Scientist: The target is an acyl-CoA thioesterase from Pseudomonadota: MLRIYRLPITVTEDCIDVLGHTNNKEYLRWMEEAAISHSDALGWNMERYLKLGAAFAATVHKIHYLRPTHVGDELIMNTWVETLEKTISRRAFYLTRGGKVCMNGTTEWTFINLKTGRAEEIPPEVAEAFPIVPKGDPLLRENGIRWLEIP

The starting minibinder is: GKKVYEVYVVFKKKDGSVEVVYPNPFYSLFFRAYSEYEKLKENGKLSKELDELFKEVFKNFEKRFKKEEKEFKNFFGKEVYFFFFFFFSN

This is the structural model for those sequences.
Amino acid sequence: MLRIYRLPITVTEDCIDVLGHTNNKEYLRWMEEAAISHSDALGWNMERYLKLGAAFAATVHKIHYLRPTHVGDELIMNTWVETLEKTISRRAFYLTRGGKVCMNGTTEWTFINLKTGRAEEIPPEVAEAFPIVPKGDPLLRENGIRWLEIP
Amino acid sequence: GKKVYEVYVVFKKKDGSVEVVYPNPFYSLFFRAYSEYEKLKENGKLSKELDELFKEVFKNFEKRFKKEEKEFKNFFGKEVYFFFFFFFSN
């Protein structure tokens, strides 16, 4: 479902830190990969952003680590666009293992003019491409997502 | 070649949650664009037209970075700063 995008992830040996847990940097990588894959599936890849002359840049991640993950785990990263207004889009993430949440988080993406480096209003062409799933939307529960508020 | 570095700040909160902040999103976007460029080149999927689009973006980034680096150094004087180094490999 393109409103809620699902990226399957297998935790590999190179994801693990010296303490035997998935490195926190890997969760960020998975979040970014899921966001990019979703955008690609909606028809907005890097080439299209370059031709437009503007693209989204991550500005803030907020991450709540709920259950650790280990090598060999089969995970699903669920992601959706929660808001898209003016120059900023907030994207939500919900990582599961066997239906149990391991992490939830958000990323704020700022739309940046590639020539000037300044924040730029998201044009209708881009905004119309991304379905919005706001907080409390029934679609979340229908897809087994029980959002945990991040303080 | 020069190395490209991405700078971010991590705040670890009492409840175990983490906030990661990119102080300059234009530079984080450059890093992502450069990574995508290198991947496309390695996989043989970098058309001449696309190569030119990326290189124009890299040129604009370098111009912006040199201006901001000069202003940043003037503001902080001789203080040690985190800064981006980047290369355009041909």

Colleague: All structures here, and all judgments of stronger, weaker or unchanged binding, are computed rather than measured.

Scientist: In the binder's first helix, Pro25 rests against target Thr59 and Ile112. Quick sanity check on Pro25→Ser: gain, loss, or wash?

Colleague: A large predicted loss. No reliable bound arrangement emerges, so I can only infer that a polar hydroxyl suits this spot poorly. Proline stays.

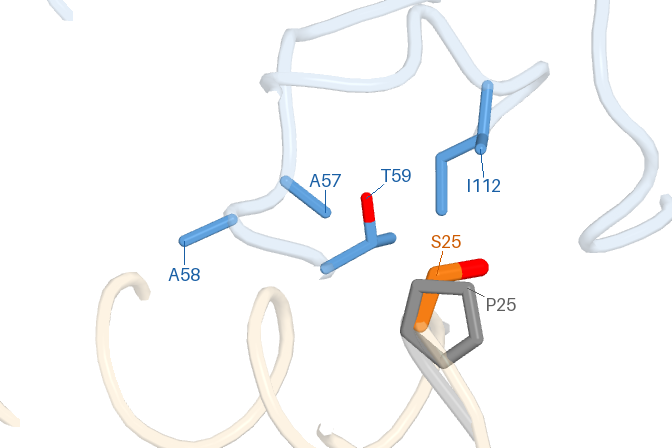
Binder Pro25→Ser beside target Thr59 and Ile112, with the old side chain gray, the new one orange and target residues blue. Each close-up shows one of several predicted models, with close polar atoms joined by dashes; the discussion ignores those that don't recur across predictions.

Scientist: On the binder's second strand, Val20 pairs backbones with target His61, and Val21 touches target Val60. Binder Tyr22 pairs with target Thr59, touches Ala58 and hydrogen-bonds to His61. Do Val20→Asn, Val21→Leu and Tyr22→Lys together enhance binding?

Colleague: No, predicted binding is greatly diminished, and the binder cannot be placed with confidence. Polar side chains may undermine packing along the paired strands, but no single replacement can be blamed. None is kept.

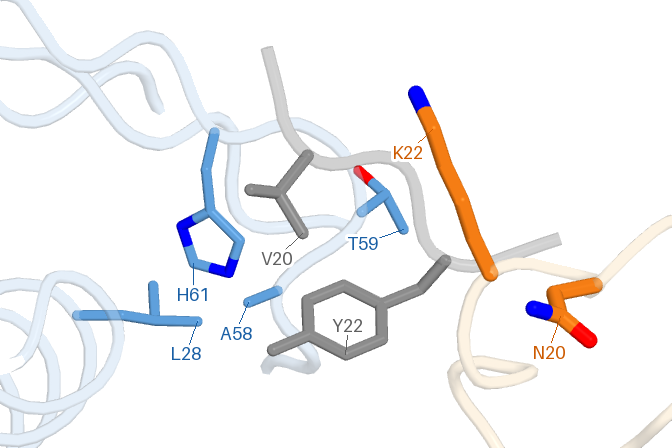
Binder Tyr22→Lys and Val20→Asn near target Leu28, Ala58, Thr59 and His61.

Scientist: Binder Asp15, in a loop, touches target Pro151, while strand residue Val18 pairs with target Ile63 and touches Tyr65. Would Asp15→Ser and Val18→Ile, together with Tyr22→Trp, make binding worse or better?

Colleague: Worse, by prediction, so all are dropped. Ser15 and Ile18 preserve the old contacts. Trp22 holds target Thr59 but loses Ala58 and His61, and binder Ser17 and Phe26 lose target His64 and Ile112, respectively. The larger ring may fit poorly, though its effect isn't isolated.

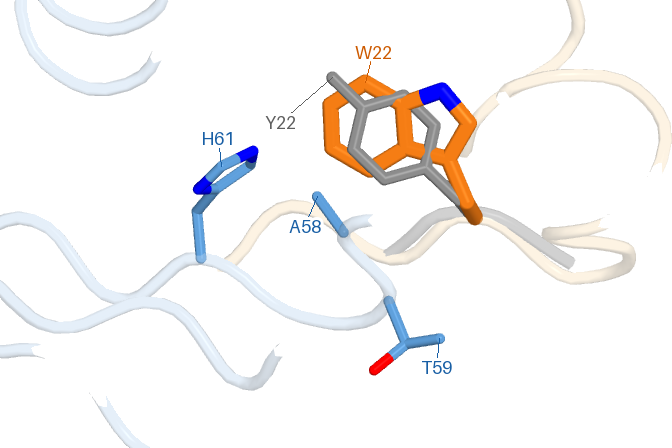
Binder Tyr22→Trp near target Ala58, Thr59 and His61.

Scientist: Ser35, in the binder's first helix, has no lasting target contact. Your verdict on Ser35→Arg: tighter, looser, or the same?

Colleague: Tighter, as modelled. Arg35 forms a salt bridge with target Glu32, probably because its long, positive side chain reaches a carboxylate that serine cannot. It enters the working design.

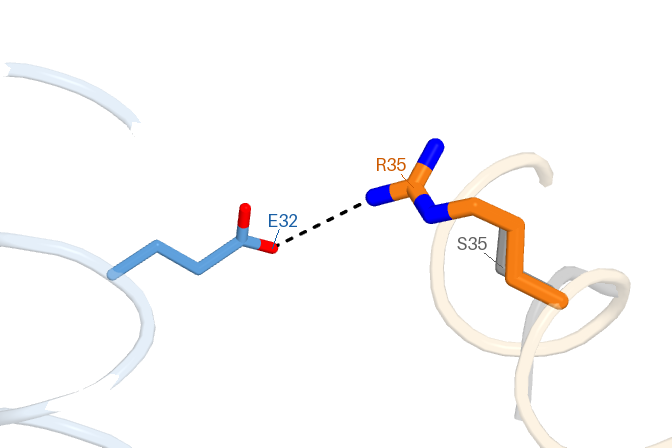
Binder Ser35→Arg with target Glu32.

Scientist: Arg64, in the binder's second helix, hydrogen-bonds to the backbone of target Thr116. Is Arg64→Ile a gain, a loss, or a wash?

Colleague: A predicted gain, and it carries forward. Ile64 lies against target Thr116 instead, while binder Ser28 loses its hydrogen bond to target Ala58. Arginine's bond to that loop seems dispensable, but the contacts don't clearly explain the improvement.

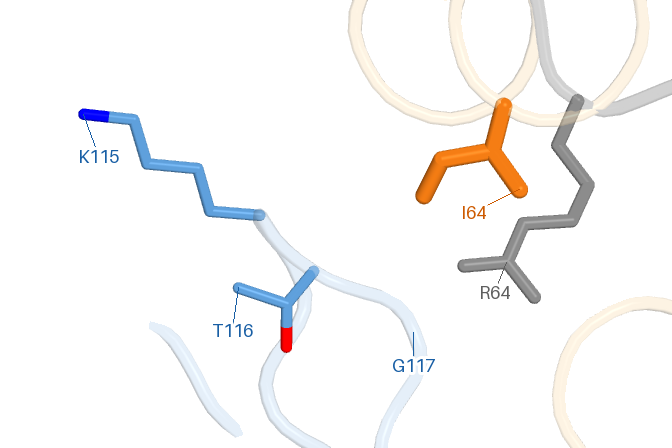
Binder Arg64→Ile beside target Lys115, Thr116 and Gly117.

Scientist: Ser17, on the binder's pairing strand, touches target His64. Is binding enhanced by Ser17→Thr?

Colleague: No, it is predicted to be essentially unaltered. Threonine meets the same histidine, its extra methyl apparently adding little. The working design keeps serine.

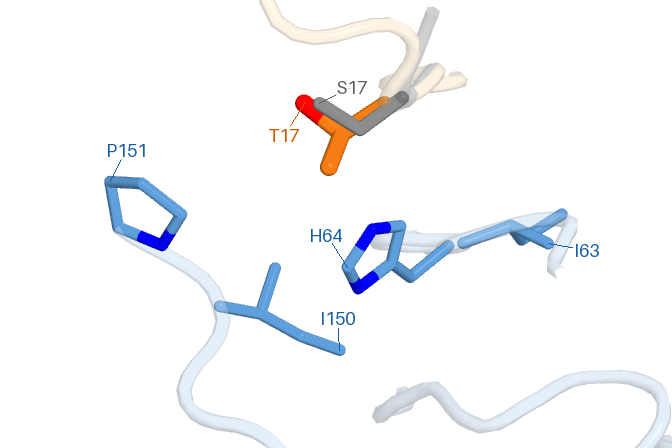
Binder Ser17→Thr near target Ile63, His64, Ile150 and Pro151.

Scientist: Binder Tyr5 sits in a loop without a consistent target partner. Hypothetically, would Tyr5→Asp make binding worse or better?

Colleague: Neither, by prediction. Asp5 also finds no partner, which probably explains the indifference. Binder Tyr22's intermittent hydrogen bond to target His61 appears, without evident benefit. Tyr5 remains.

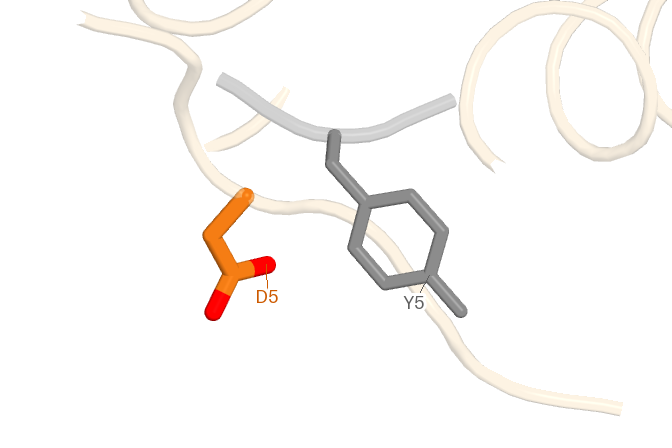
Binder Tyr5→Asp, with the old binder laid onto the new pose and no target residue close enough to draw.

Scientist: In the working design, binder Pro25 touches target Thr59. Give me a verdict on Pro25→Ala: tighter, looser, or the same?

Colleague: About the same predicted binding, so proline stays. Ala25 touches target Ile112 instead, and binder Ser28 regains its bond to target Ala58. Given the serine variant, being small and nonpolar seems to matter more than having a ring.

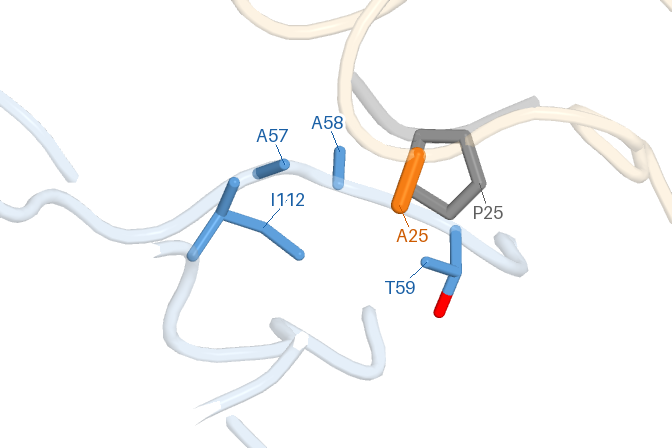
Binder Pro25→Ala near target Ala57, Ala58, Thr59 and Ile112.

Scientist: Arg32, in the binder's first helix, touches target Glu32 and hydrogen-bonds to the backbone of target Phe56. Quick check on Arg32→Leu: gain, loss, or wash?

Colleague: A computed wash, and it isn't adopted. Leu32 nestles among target Glu32, Ile36, Met46 and Trp109. That largely hydrophobic packing may simply offset the lost hydrogen bond.

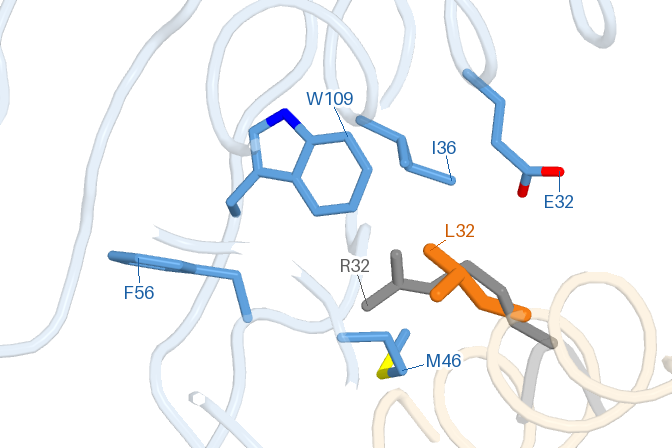
Binder Arg32→Leu among target Glu32, Ile36, Met46, Phe56 and Trp109.

Scientist: Glu19, on the binder's strand, lies against target Val60 and Lys62. Does Glu19→Phe enhance binding?

Colleague: No, predicted binding is diminished. Phe19 keeps target Lys62 but loses Val60. A flexible, negative side chain plausibly suits the lysine's surroundings better than a rigid ring, so glutamate stays.

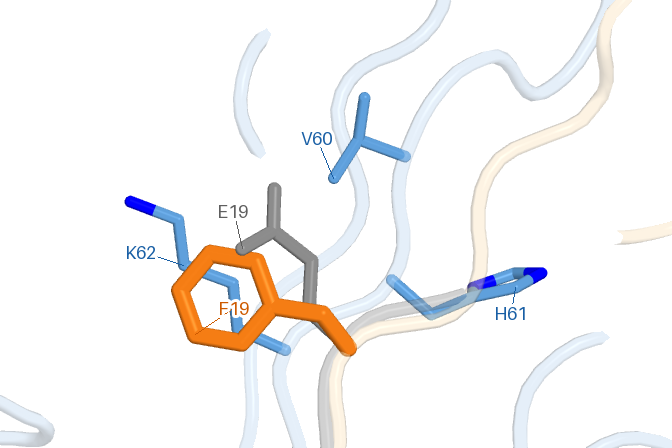
Binder Glu19→Phe beside target Val60, His61 and Lys62.

Scientist: Ala33, in the binder's first helix, only grazes target Met46. Would Ala33→Pro make binding worse or better?

Colleague: Far worse, as modelled, so alanine stays. Pro33 still grazes that methionine, but neighboring contacts shift: binder Phe26, Leu29 and Arg32 lose their links to target Leu114, Ala55 and Phe56, respectively. Proline lacks a backbone amide hydrogen and probably distorts the helix here.

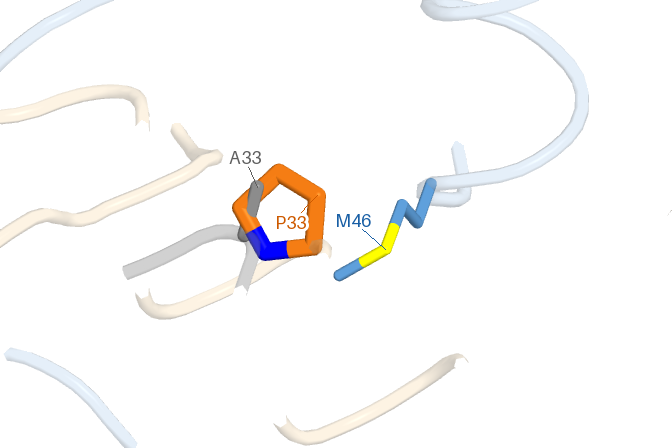
Binder Ala33→Pro with target Met46.

Scientist: Back to binder Pro25, against target Thr59. Is Pro25→Leu tighter, looser, or the same?

Colleague: Much looser, by prediction, and it is discarded. Leu25 reaches target Thr59, Thr110 and Ile112, but touching more needn't mean fitting better. With alanine tolerated and serine disfavored, I infer a cramped site that prefers small nonpolar side chains.

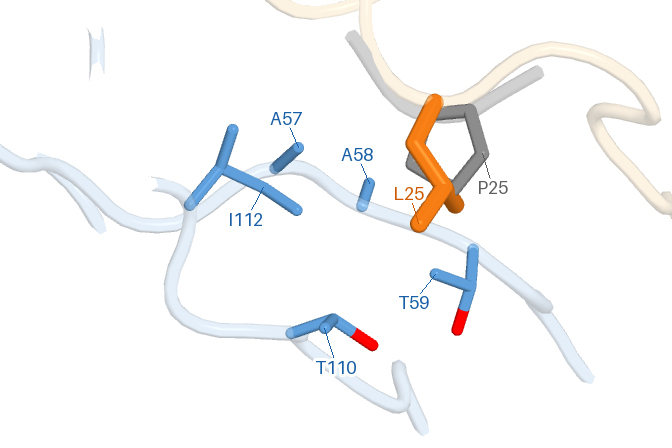
Binder Pro25→Leu near target Thr59, Thr110 and Ile112.

Scientist: Binder Val18 pairs its strand backbone with target Ile63 and touches Tyr65. Val18→Trp: gain, loss, or wash?

Colleague: A predicted loss, so valine remains. Trp18 retains both interactions, so the contacts don't explain it. Its bulk may be awkward there.

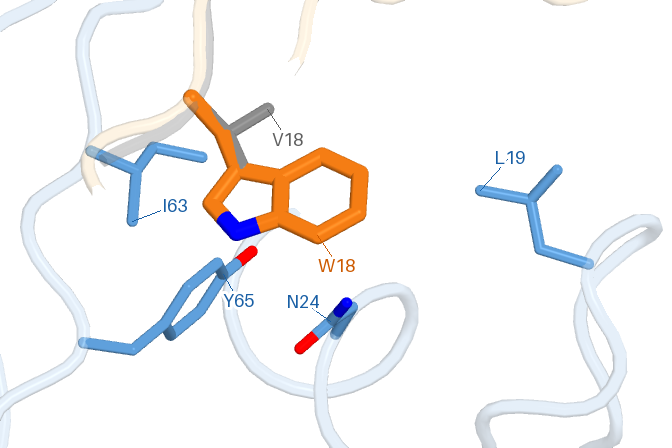
Binder Val18→Trp near target Leu19, Asn24, Ile63 and Tyr65.

Scientist: Binder Ser17 touches target His64, binder Arg32 engages target Glu32 and Phe56, and binder Ile64 rests on target Thr116. Is binding enhanced by combining Ser17→Thr, Arg32→Ile and Ile64→Lys?

Colleague: Yes, predicted binding is enhanced, and all three enter the working design. Thr17 keeps target His64, Ile32 settles against target Trp109, and Lys64 merely brushes target Thr116. Elsewhere, binder Glu6 gains a salt bridge with target Arg29, and binder Tyr8 meets target Leu28, while binder Val21, Phe26 and Asn60 lose target Val60, Ile112 and Lys115, respectively. Hydrophobic packing and the new loop contacts may help. Thr17 alone is neutral, and no single replacement can take the credit.

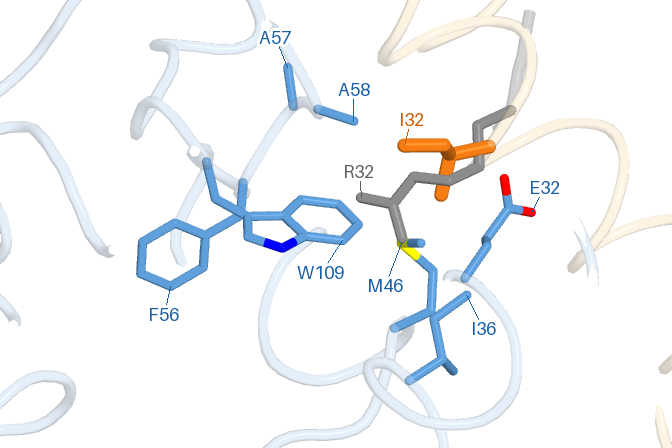
Binder Arg32→Ile among target Glu32, Ile36, Met46, Phe56 and Trp109.

Scientist: Phe26, in the binder's first helix, covers target loop residues Leu114 and Gly117. Would Phe26→Leu make binding worse or better?

Colleague: Worse, as computed. Leu26 keeps target Gly117 but loses Leu114, and binder Tyr8 slips off target Leu28. The broad aromatic ring probably spans that loop better, so phenylalanine stays.

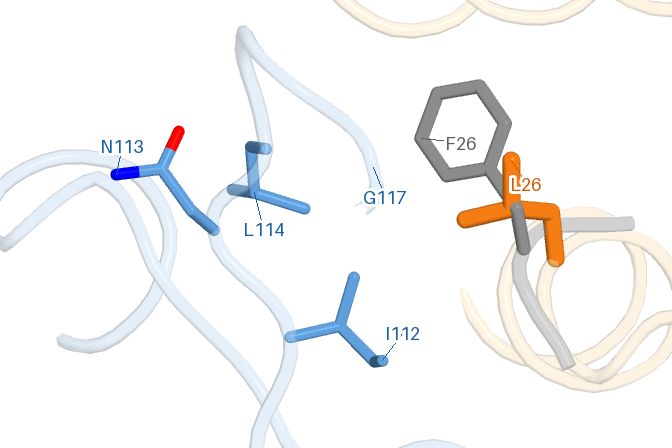
Binder Phe26→Leu beside target Ile112, Asn113, Leu114 and Gly117.

Scientist: Which design comes out best overall?

Colleague: The one carrying Ser17→Thr, Arg32→Ile, Ser35→Arg and Arg64→Lys. It is predicted to bind far better than the start, with a confidently modelled interface: GKKVYEVYVVFKKKDGTVEVVYPNPFYSLFFIAYREYEKLKENGKLSKELDELFKEVFKNFEKKFKKEEKEFKNFFGKEVYFFFFFFFSN

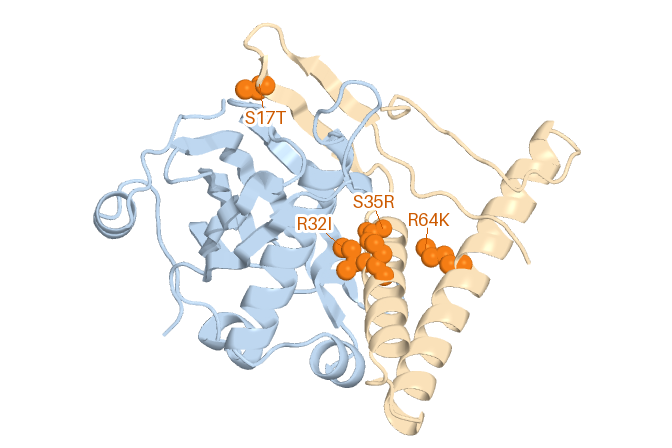
The whole final complex, with the target pale blue, the binder pale orange and side chains that differ from the start as orange spheres.

Scientist: So what does this target want from a binder?

Colleague: The predictions favor a strand pairing binder Val18, Val20 and Tyr22 with target Ile63, His61 and Thr59, with binder Glu19 beside target Lys62. On the binder's first helix, they favor proline or alanine at 25, phenylalanine at 26 against target Leu114, and arginine at 35 reaching target Glu32. Binder position 32 accepts a hydrophobic side chain against target Trp109. Binder Leu29, Leu53, Phe54 and Val57 supply further nonpolar packing, though no variant tests them.

In the binder, the predictions argue against serine or leucine at 25, proline at 33, leucine at 26, large aromatics at 18 or 19, and combined replacements that disturb the strand around Tyr22.